Student: The target is 5-hydroxyisourate hydrolase from Dikarya: MSQPSSASQRLETITAHMATTPAEKPPVTCHVLDTTIGRPASDIKCTLLQFPEGKLGIEATADELATGTTNQDGRVTSWSGEKLKLQDGAVYKIRFEVEEYFKRSGQETFFPFVEITFRVRSTQEHYHVPLLLAGWSYSTYRGS

The starting minibinder is: GRPPTLIELALARLEALKRIAPRAVAYGLSIDEEGRVESATVTFYFRPSRADLERIRREAAERFGVEIEIEYRDAEEERRRRQQ

Computed backbone of the complex, before any changes:
Amino acid sequence: MSQPSSASQRLETITAHMATTPAEKPPVTCHVLDTTIGRPASDIKCTLLQFPEGKLGIEATADELATGTTNQDGRVTSWSGEKLKLQDGAVYKIRFEVEEYFKRSGQETFFPFVEITFRVRSTQEHYHVPLLLAGWSYSTYRGS
Amino acid sequence: GRPPTLIELALARLEALKRIAPRAVAYGLSIDEEGRVESATVTFYFRPSRADLERIRREAAERFGVEIEIEYRDAEEERRRRQQ
Repeated sequence: MSQPSSASQRLETITAHMATTPAEKPPVTCHVLDTTIGRPASDIKCTLLQFPEGKLGIEATADELATGTTNQDGRVTSWSGEKLKLQDGAVYKIRFEVEEYFKRSGQETFFPFVEITFRVRSTQEHYHVPLLLAGWSYSTYRGS
Repeated sequence: GRPPTLIELALARLEALKRIAPRAVAYGLSIDEEGRVESATVTFYFRPSRADLERIRREAAERFGVEIEIEYRDAEEERRRRQQ
């Protein structure tokens, strides 16, 4: 009955979803789109973490700052706890708990979770982190 | 037609990057306000052949004007990190 869109149709659908303007109040937001079906990925638990200054790499451990869950538009627009305060030059990551999403949507995945690491160059900027998600690959981008 | 939005340009660049490195598991881009690629990263769980790596670097330079960043990850190590 339903079929996956062609690559071109999936790109157009993804673009339309990303063009939807959410209320963006916190300094970090994220958006998850399931690129296989061309739709938002809802109810994904996301954790925002901060790396200690000067500690990066495979063995580095980031500290949890806040959690959020994607809404029906696939967006996290508010985070748990107190108002987020980011630090200039600090490095953060968002951990997306995608395995449960794939299980309940009847899809398979290679990923137990996905993480996107990013640097905050200025706390005066807003950071939006898009995740274009499929079972065996994912993509992100950042405008300069 | 009307000019494409920055989001549309970003997605088109990601599609091009996926064609350059179709066996990667993760793709990342940074673009400027005109949609030009400033940096590109691809991540593999399984290392490409030397010939594939040379082709990927050449095509990224031709298409985007960048020296592509290539990362490798161990799928089993990623699973262990989730349990911590």

Tutor: All the structures and outcomes here are predicted by a model, and none is measured.

Student: What does Y27L+L29Y do in the binder's first strand?

Tutor: Neither original residue has contacts to describe, since the starting design has no reliable placement on the target. The pair is expected to hurt. The mutant has none either, so contacts cannot explain the difference. The start remains the reference, the best design so far.

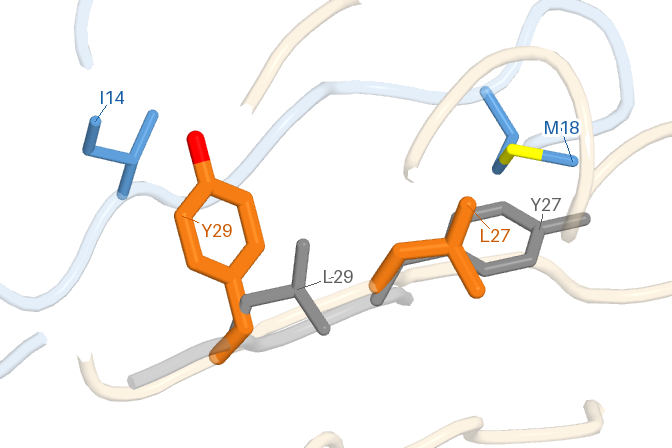
Y27L+L29Y near target I14 and M18, with the old binder overlaid on the new pose, old side chains gray, new ones orange and target residues blue. In every panel, a dashed line is a polar contact in that particular model; only those that persist from model to model count as bonds in the text.

Student: And V25M+Y27N, in the same strand?

Tutor: Again, the old residues have no known partners. Predicted affinity is higher, and this mutant becomes the reference. Binder M25 nestles against target F110, F111 and W136, and its backbone hydrogen-bonds to that of target Y138. Binder N27 pairs with the backbone of target Y138 and T140 and hydrogen-bonds to S139. Flexible methionine plausibly suits the aromatic patch while the strands pair edge to edge, though neither edit can be credited alone.

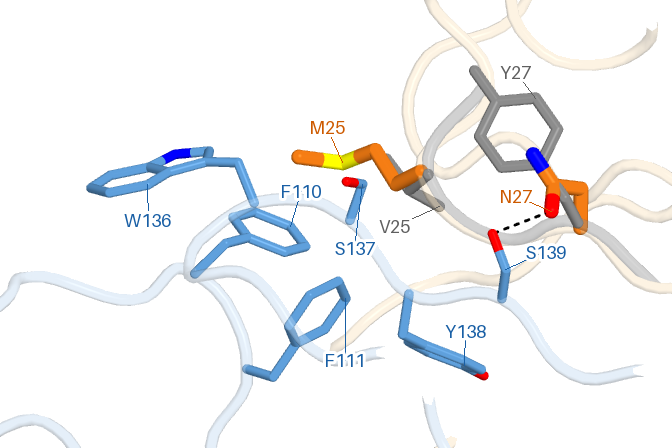
V25M+Y27N with target F110, F111, W136, S137, Y138 and S139.

Student: What about L14V+Q84M?

Tutor: Binder L14, in the first helix, rests on target S139 and Y141, while the terminal Q84 has no lasting contact. The modelled interface deteriorates sharply, leaving no dependable pose. Valine is shorter and less suited to helices, which may matter, but the edits are not separated.

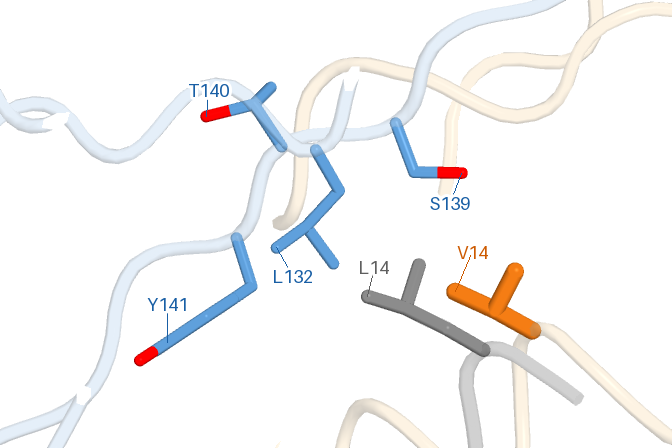
L14V overlaid on the reference pose, with target L132, S139, T140 and Y141.

Student: How does I7V+A10V fare?

Tutor: In that same helix, binder I7 touches target M18 and A19, and binder A10 lies against target Y141. Predicted affinity is much lower, and the placement becomes uncertain. Perhaps valine crowds the tyrosine where alanine fits, though either edit could be responsible.

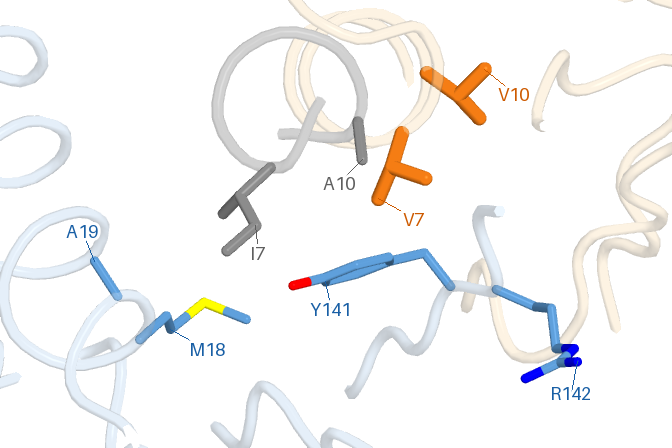
I7V+A10V overlaid on the reference pose, with target M18, A19, Y141 and R142.

Student: What happens with L11P?

Tutor: Binder L11 meets the target's own L11, along with its T15 and M18. The edit is expected to hurt badly, and no clear pose survives. Proline lacks the backbone NH a helix needs, so it probably distorts the helix as well as removing leucine's packing.

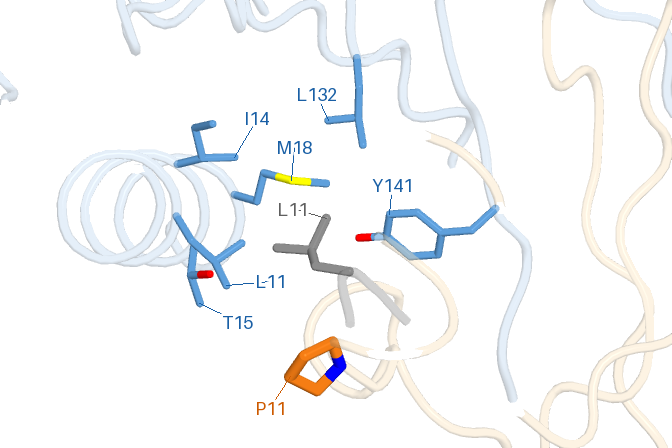
L11P overlaid on the reference pose, with target L11, I14, T15, M18, L132 and Y141.

Student: And F46N+R81M?

Tutor: Binder F46, in a loop, leans on target F110, and binder R81, in the third helix, only grazes target I58. Predicted affinity falls steeply, with no trustworthy placement. Losing the aromatic contact is the likelier cause, but this pair cannot prove it.

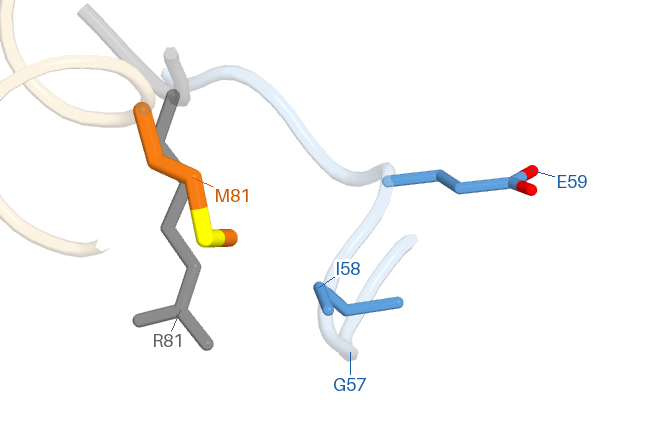
R81M overlaid on the reference pose, with target G57, I58 and E59.

Student: What does I31Y do?

Tutor: Binder I31, in the first strand, forms a backbone hydrogen bond with target R142. The modelled interface deteriorates severely, and the binder has no settled position. Tyrosine could make the same backbone bond, so the contacts do not explain this. Its bulk may disturb the binder's fold.

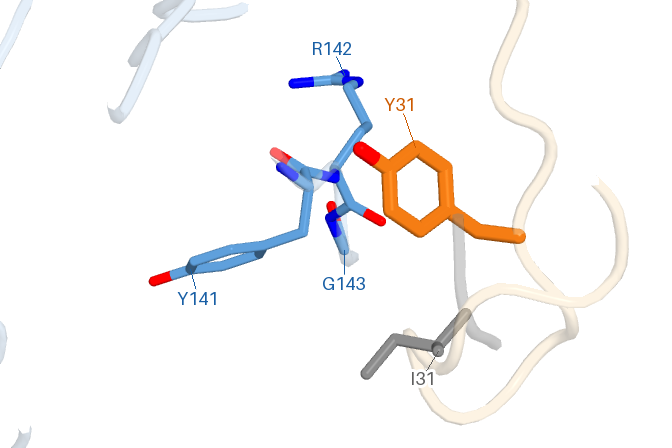
I31Y overlaid on the reference pose, with target Y141, R142 and G143.

Student: How about L6I+L14Y?

Tutor: Binder L6, in the first helix, has no consistent partner, and binder L14 sits on target S139 and Y141. Together the edits are expected to hurt greatly, and the pose is no longer credible. Tyrosine may be too large against the target strand, although L6I could contribute.

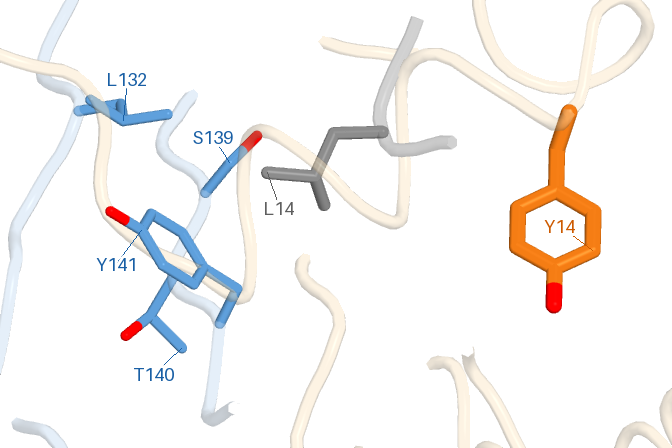
L14Y overlaid on the reference pose, with target L132, S139, T140 and Y141.

Student: And Y45E?

Tutor: Binder Y45, a loop residue, presses against target F110 and F111. Predicted affinity is far lower, without a convincing pose. A charged carboxylate is probably a poor substitute for a ring beside those phenylalanines.

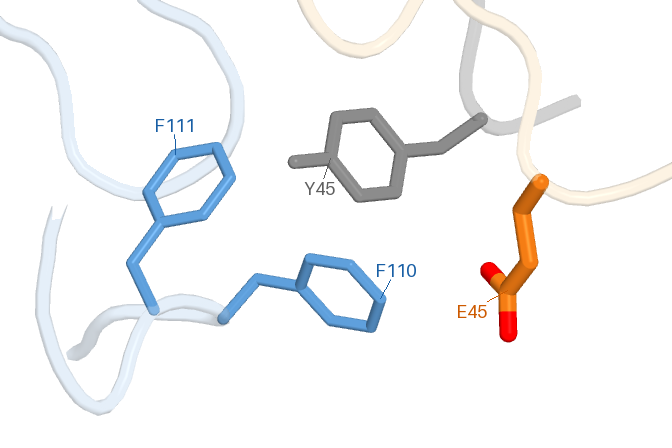
Y45E with target F110 and F111.

Student: What comes of I7E+G28E?

Tutor: Binder I7 contacts target M18 and A19, while binder G28, in the first strand, just brushes target T140. The modelled interface improves, so both edits enter the reference. Binder E7 still touches target M18, binder E28 rests on target T140, and binder N27 now also packs against target S139. Replacing glycine may steady the strand and add contact surface, but the benefit belongs to the pair.

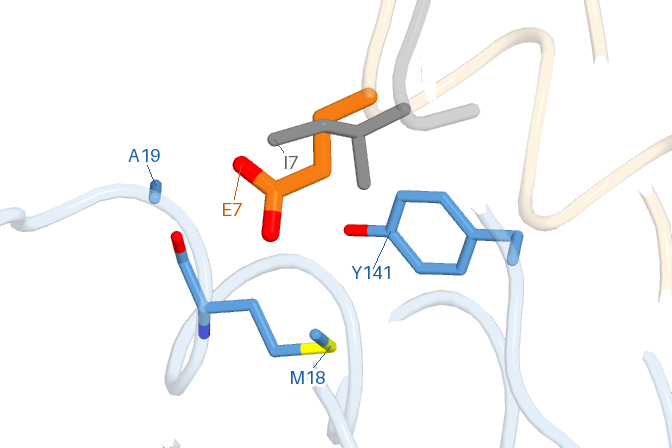
I7E with target M18, A19 and Y141.

Student: What about K18M+S30R?

Tutor: Both old contacts are faint: binder K18, in the first helix, with target S139, and binder S30, in the first strand, with target R142. This mutant is expected to hurt considerably. Binder M18 remains marginal, while binder R30 brings a positive charge close to target R142. Binder R82 gains target F113, but binder M25 loses target F110. Repulsion between the arginines is a plausible cause, though S30R is not isolated.

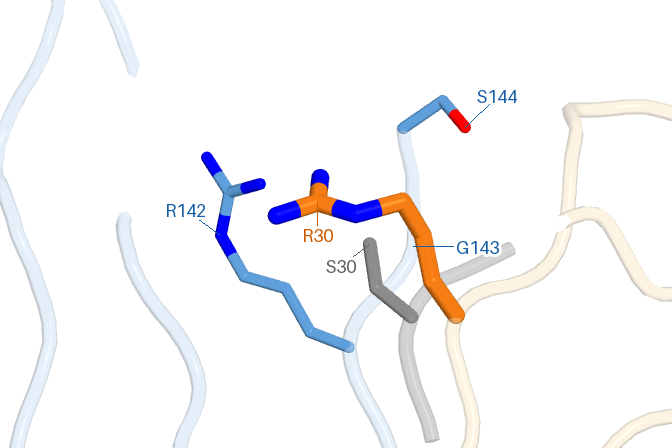
S30R with target R142, G143 and S144.

Student: And L11A?

Tutor: In the present reference, binder L11 nests among target L11, I14, T15, M18 and Y141. Predicted affinity is lower. Alanine keeps no lasting contact, presumably because it is too short. It is friendly to helices, so this suggests that leucine's bulk itself matters.

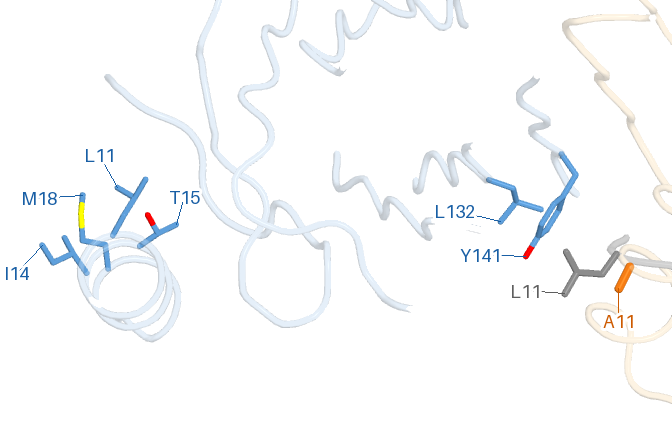
L11A with target L11, I14, T15, M18, L132 and Y141.

Student: What does L14N do?

Tutor: Binder L14 still lies on target S139 and Y141. The modelled interface improves greatly, and this mutant is the new reference. Binder N14 hydrogen-bonds to target S139 and packs against L132. Elsewhere, binder L6 gains target Y141 and G143, and binder L11 gains target L33. Asparagine is near leucine in size but offers the serine a polar partner, which seems to let the helix seat differently.

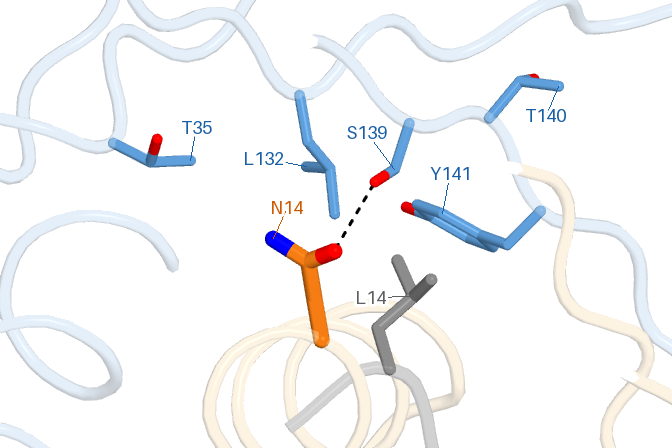
L14N with target T35, L132, S139, T140 and Y141.

Student: How does L6R fare?

Tutor: Binder L6 now covers target Y141 and G143. Predicted affinity drops a long way. Arginine only skims target G143 and S144, with the tyrosine contact gone, so this spot probably prefers a compact hydrophobic side chain.

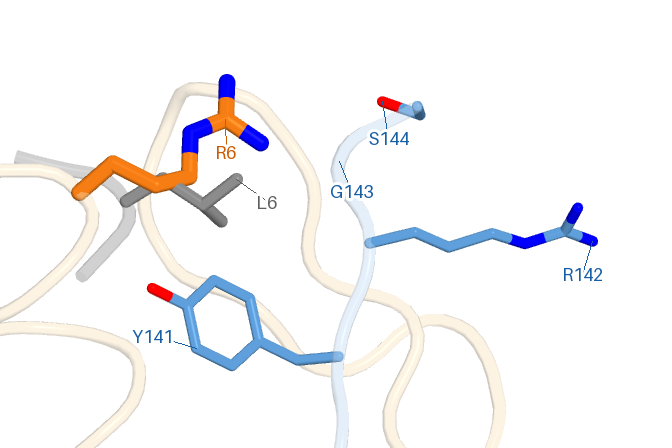
L6R with target Y141, R142, G143 and S144.

Student: And N14S+A26S?

Tutor: Binder N14 touches target L132 and bonds to S139, while binder A26, in the first strand, sits against target Y138. The pair is expected to hurt substantially. Binder S14 keeps the hydrogen bond but loses target L132, and binder S26 still meets target Y138. Binder M25 also loses target W136, and binder F46 loses target F110. The hydrogen bond alone may be insufficient, though A26S could share the blame.

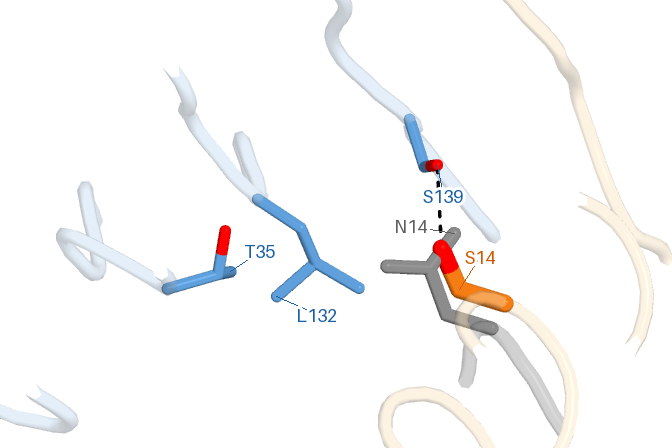
N14S with target T35, L132 and S139.

Student: What happens with E15R?

Tutor: Binder E15, in the first helix, has no persistent target contact. Predicted affinity is essentially unchanged, and the reference stays. Arginine finds no steady partner either, which probably explains why reversing the charge matters so little.

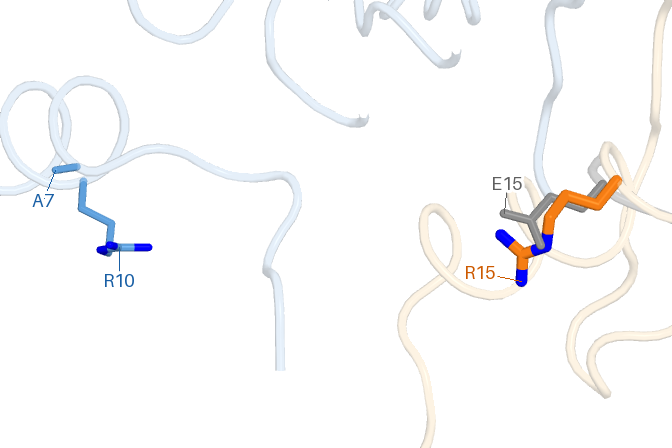
E15R with target A7 and R10.

Student: What about N14Y?

Tutor: It replaces the binder asparagine that packs on target L132 and hydrogen-bonds to S139. The modelled interface deteriorates markedly. Tyrosine touches both residues but loses the hydrogen bond, and a new backbone bond from binder A24 to target S137 does not make up for it. Taken together, the variants at binder position 14 suggest a need for both moderate size and a well-placed polar group.

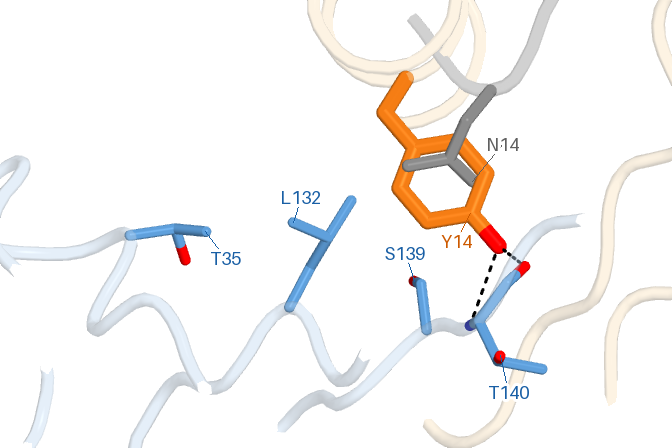
N14Y with target T35, L132, S139 and T140.

Student: Which design is best overall?

Tutor: The one carrying V25M+Y27N, I7E+G28E and L14N. Its predicted affinity is far higher than the start's, and its interface is modelled with confidence. Its sequence is: GRPPTLEELALARNEALKRIAPRAMANELSIDEEGRVESATVTFYFRPSRADLERIRREAAERFGVEIEIEYRDAEEERRRRQQ

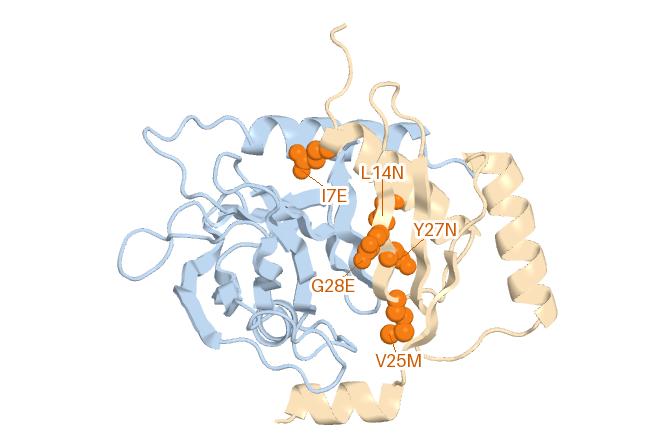
The whole final complex, with the target pale blue, the binder pale orange and side chains that differ from the start as orange spheres.

Student: So what does this target want from a binder?

Tutor: The predictions favor a strand that pairs with the target's own, with binder M25, N27, L29 and I31 making backbone hydrogen bonds along target Y138, T140, R142 and S144. Binder A26, E28 and S30 add packing there, and binder R73 hydrogen-bonds to target Y138.

The target's aromatic patch of F110, F111 and W136 favors hydrophobic cover, from methionine at binder position 25 and rings at 45 and 46. Nearby, binder R82 bonds to the backbone of target F110 and rests on P112 and F113.

On the binder's helix, the predictions favor leucine at 6 against target Y141 and G143, probably a small residue at 10, and leucine at 11 against target L33 and L132. Target S139 is best served by asparagines at binder positions 14 and 27, with the clearest evidence for 14.

In the binder, the predictions argue against proline or alanine at 11, arginine at 6, glutamate at 45 and tyrosine at 14 or 31. Less certainly, they also disfavor shrinking residue 14, a polar residue at 46, and a positive charge at 30 beside target R142.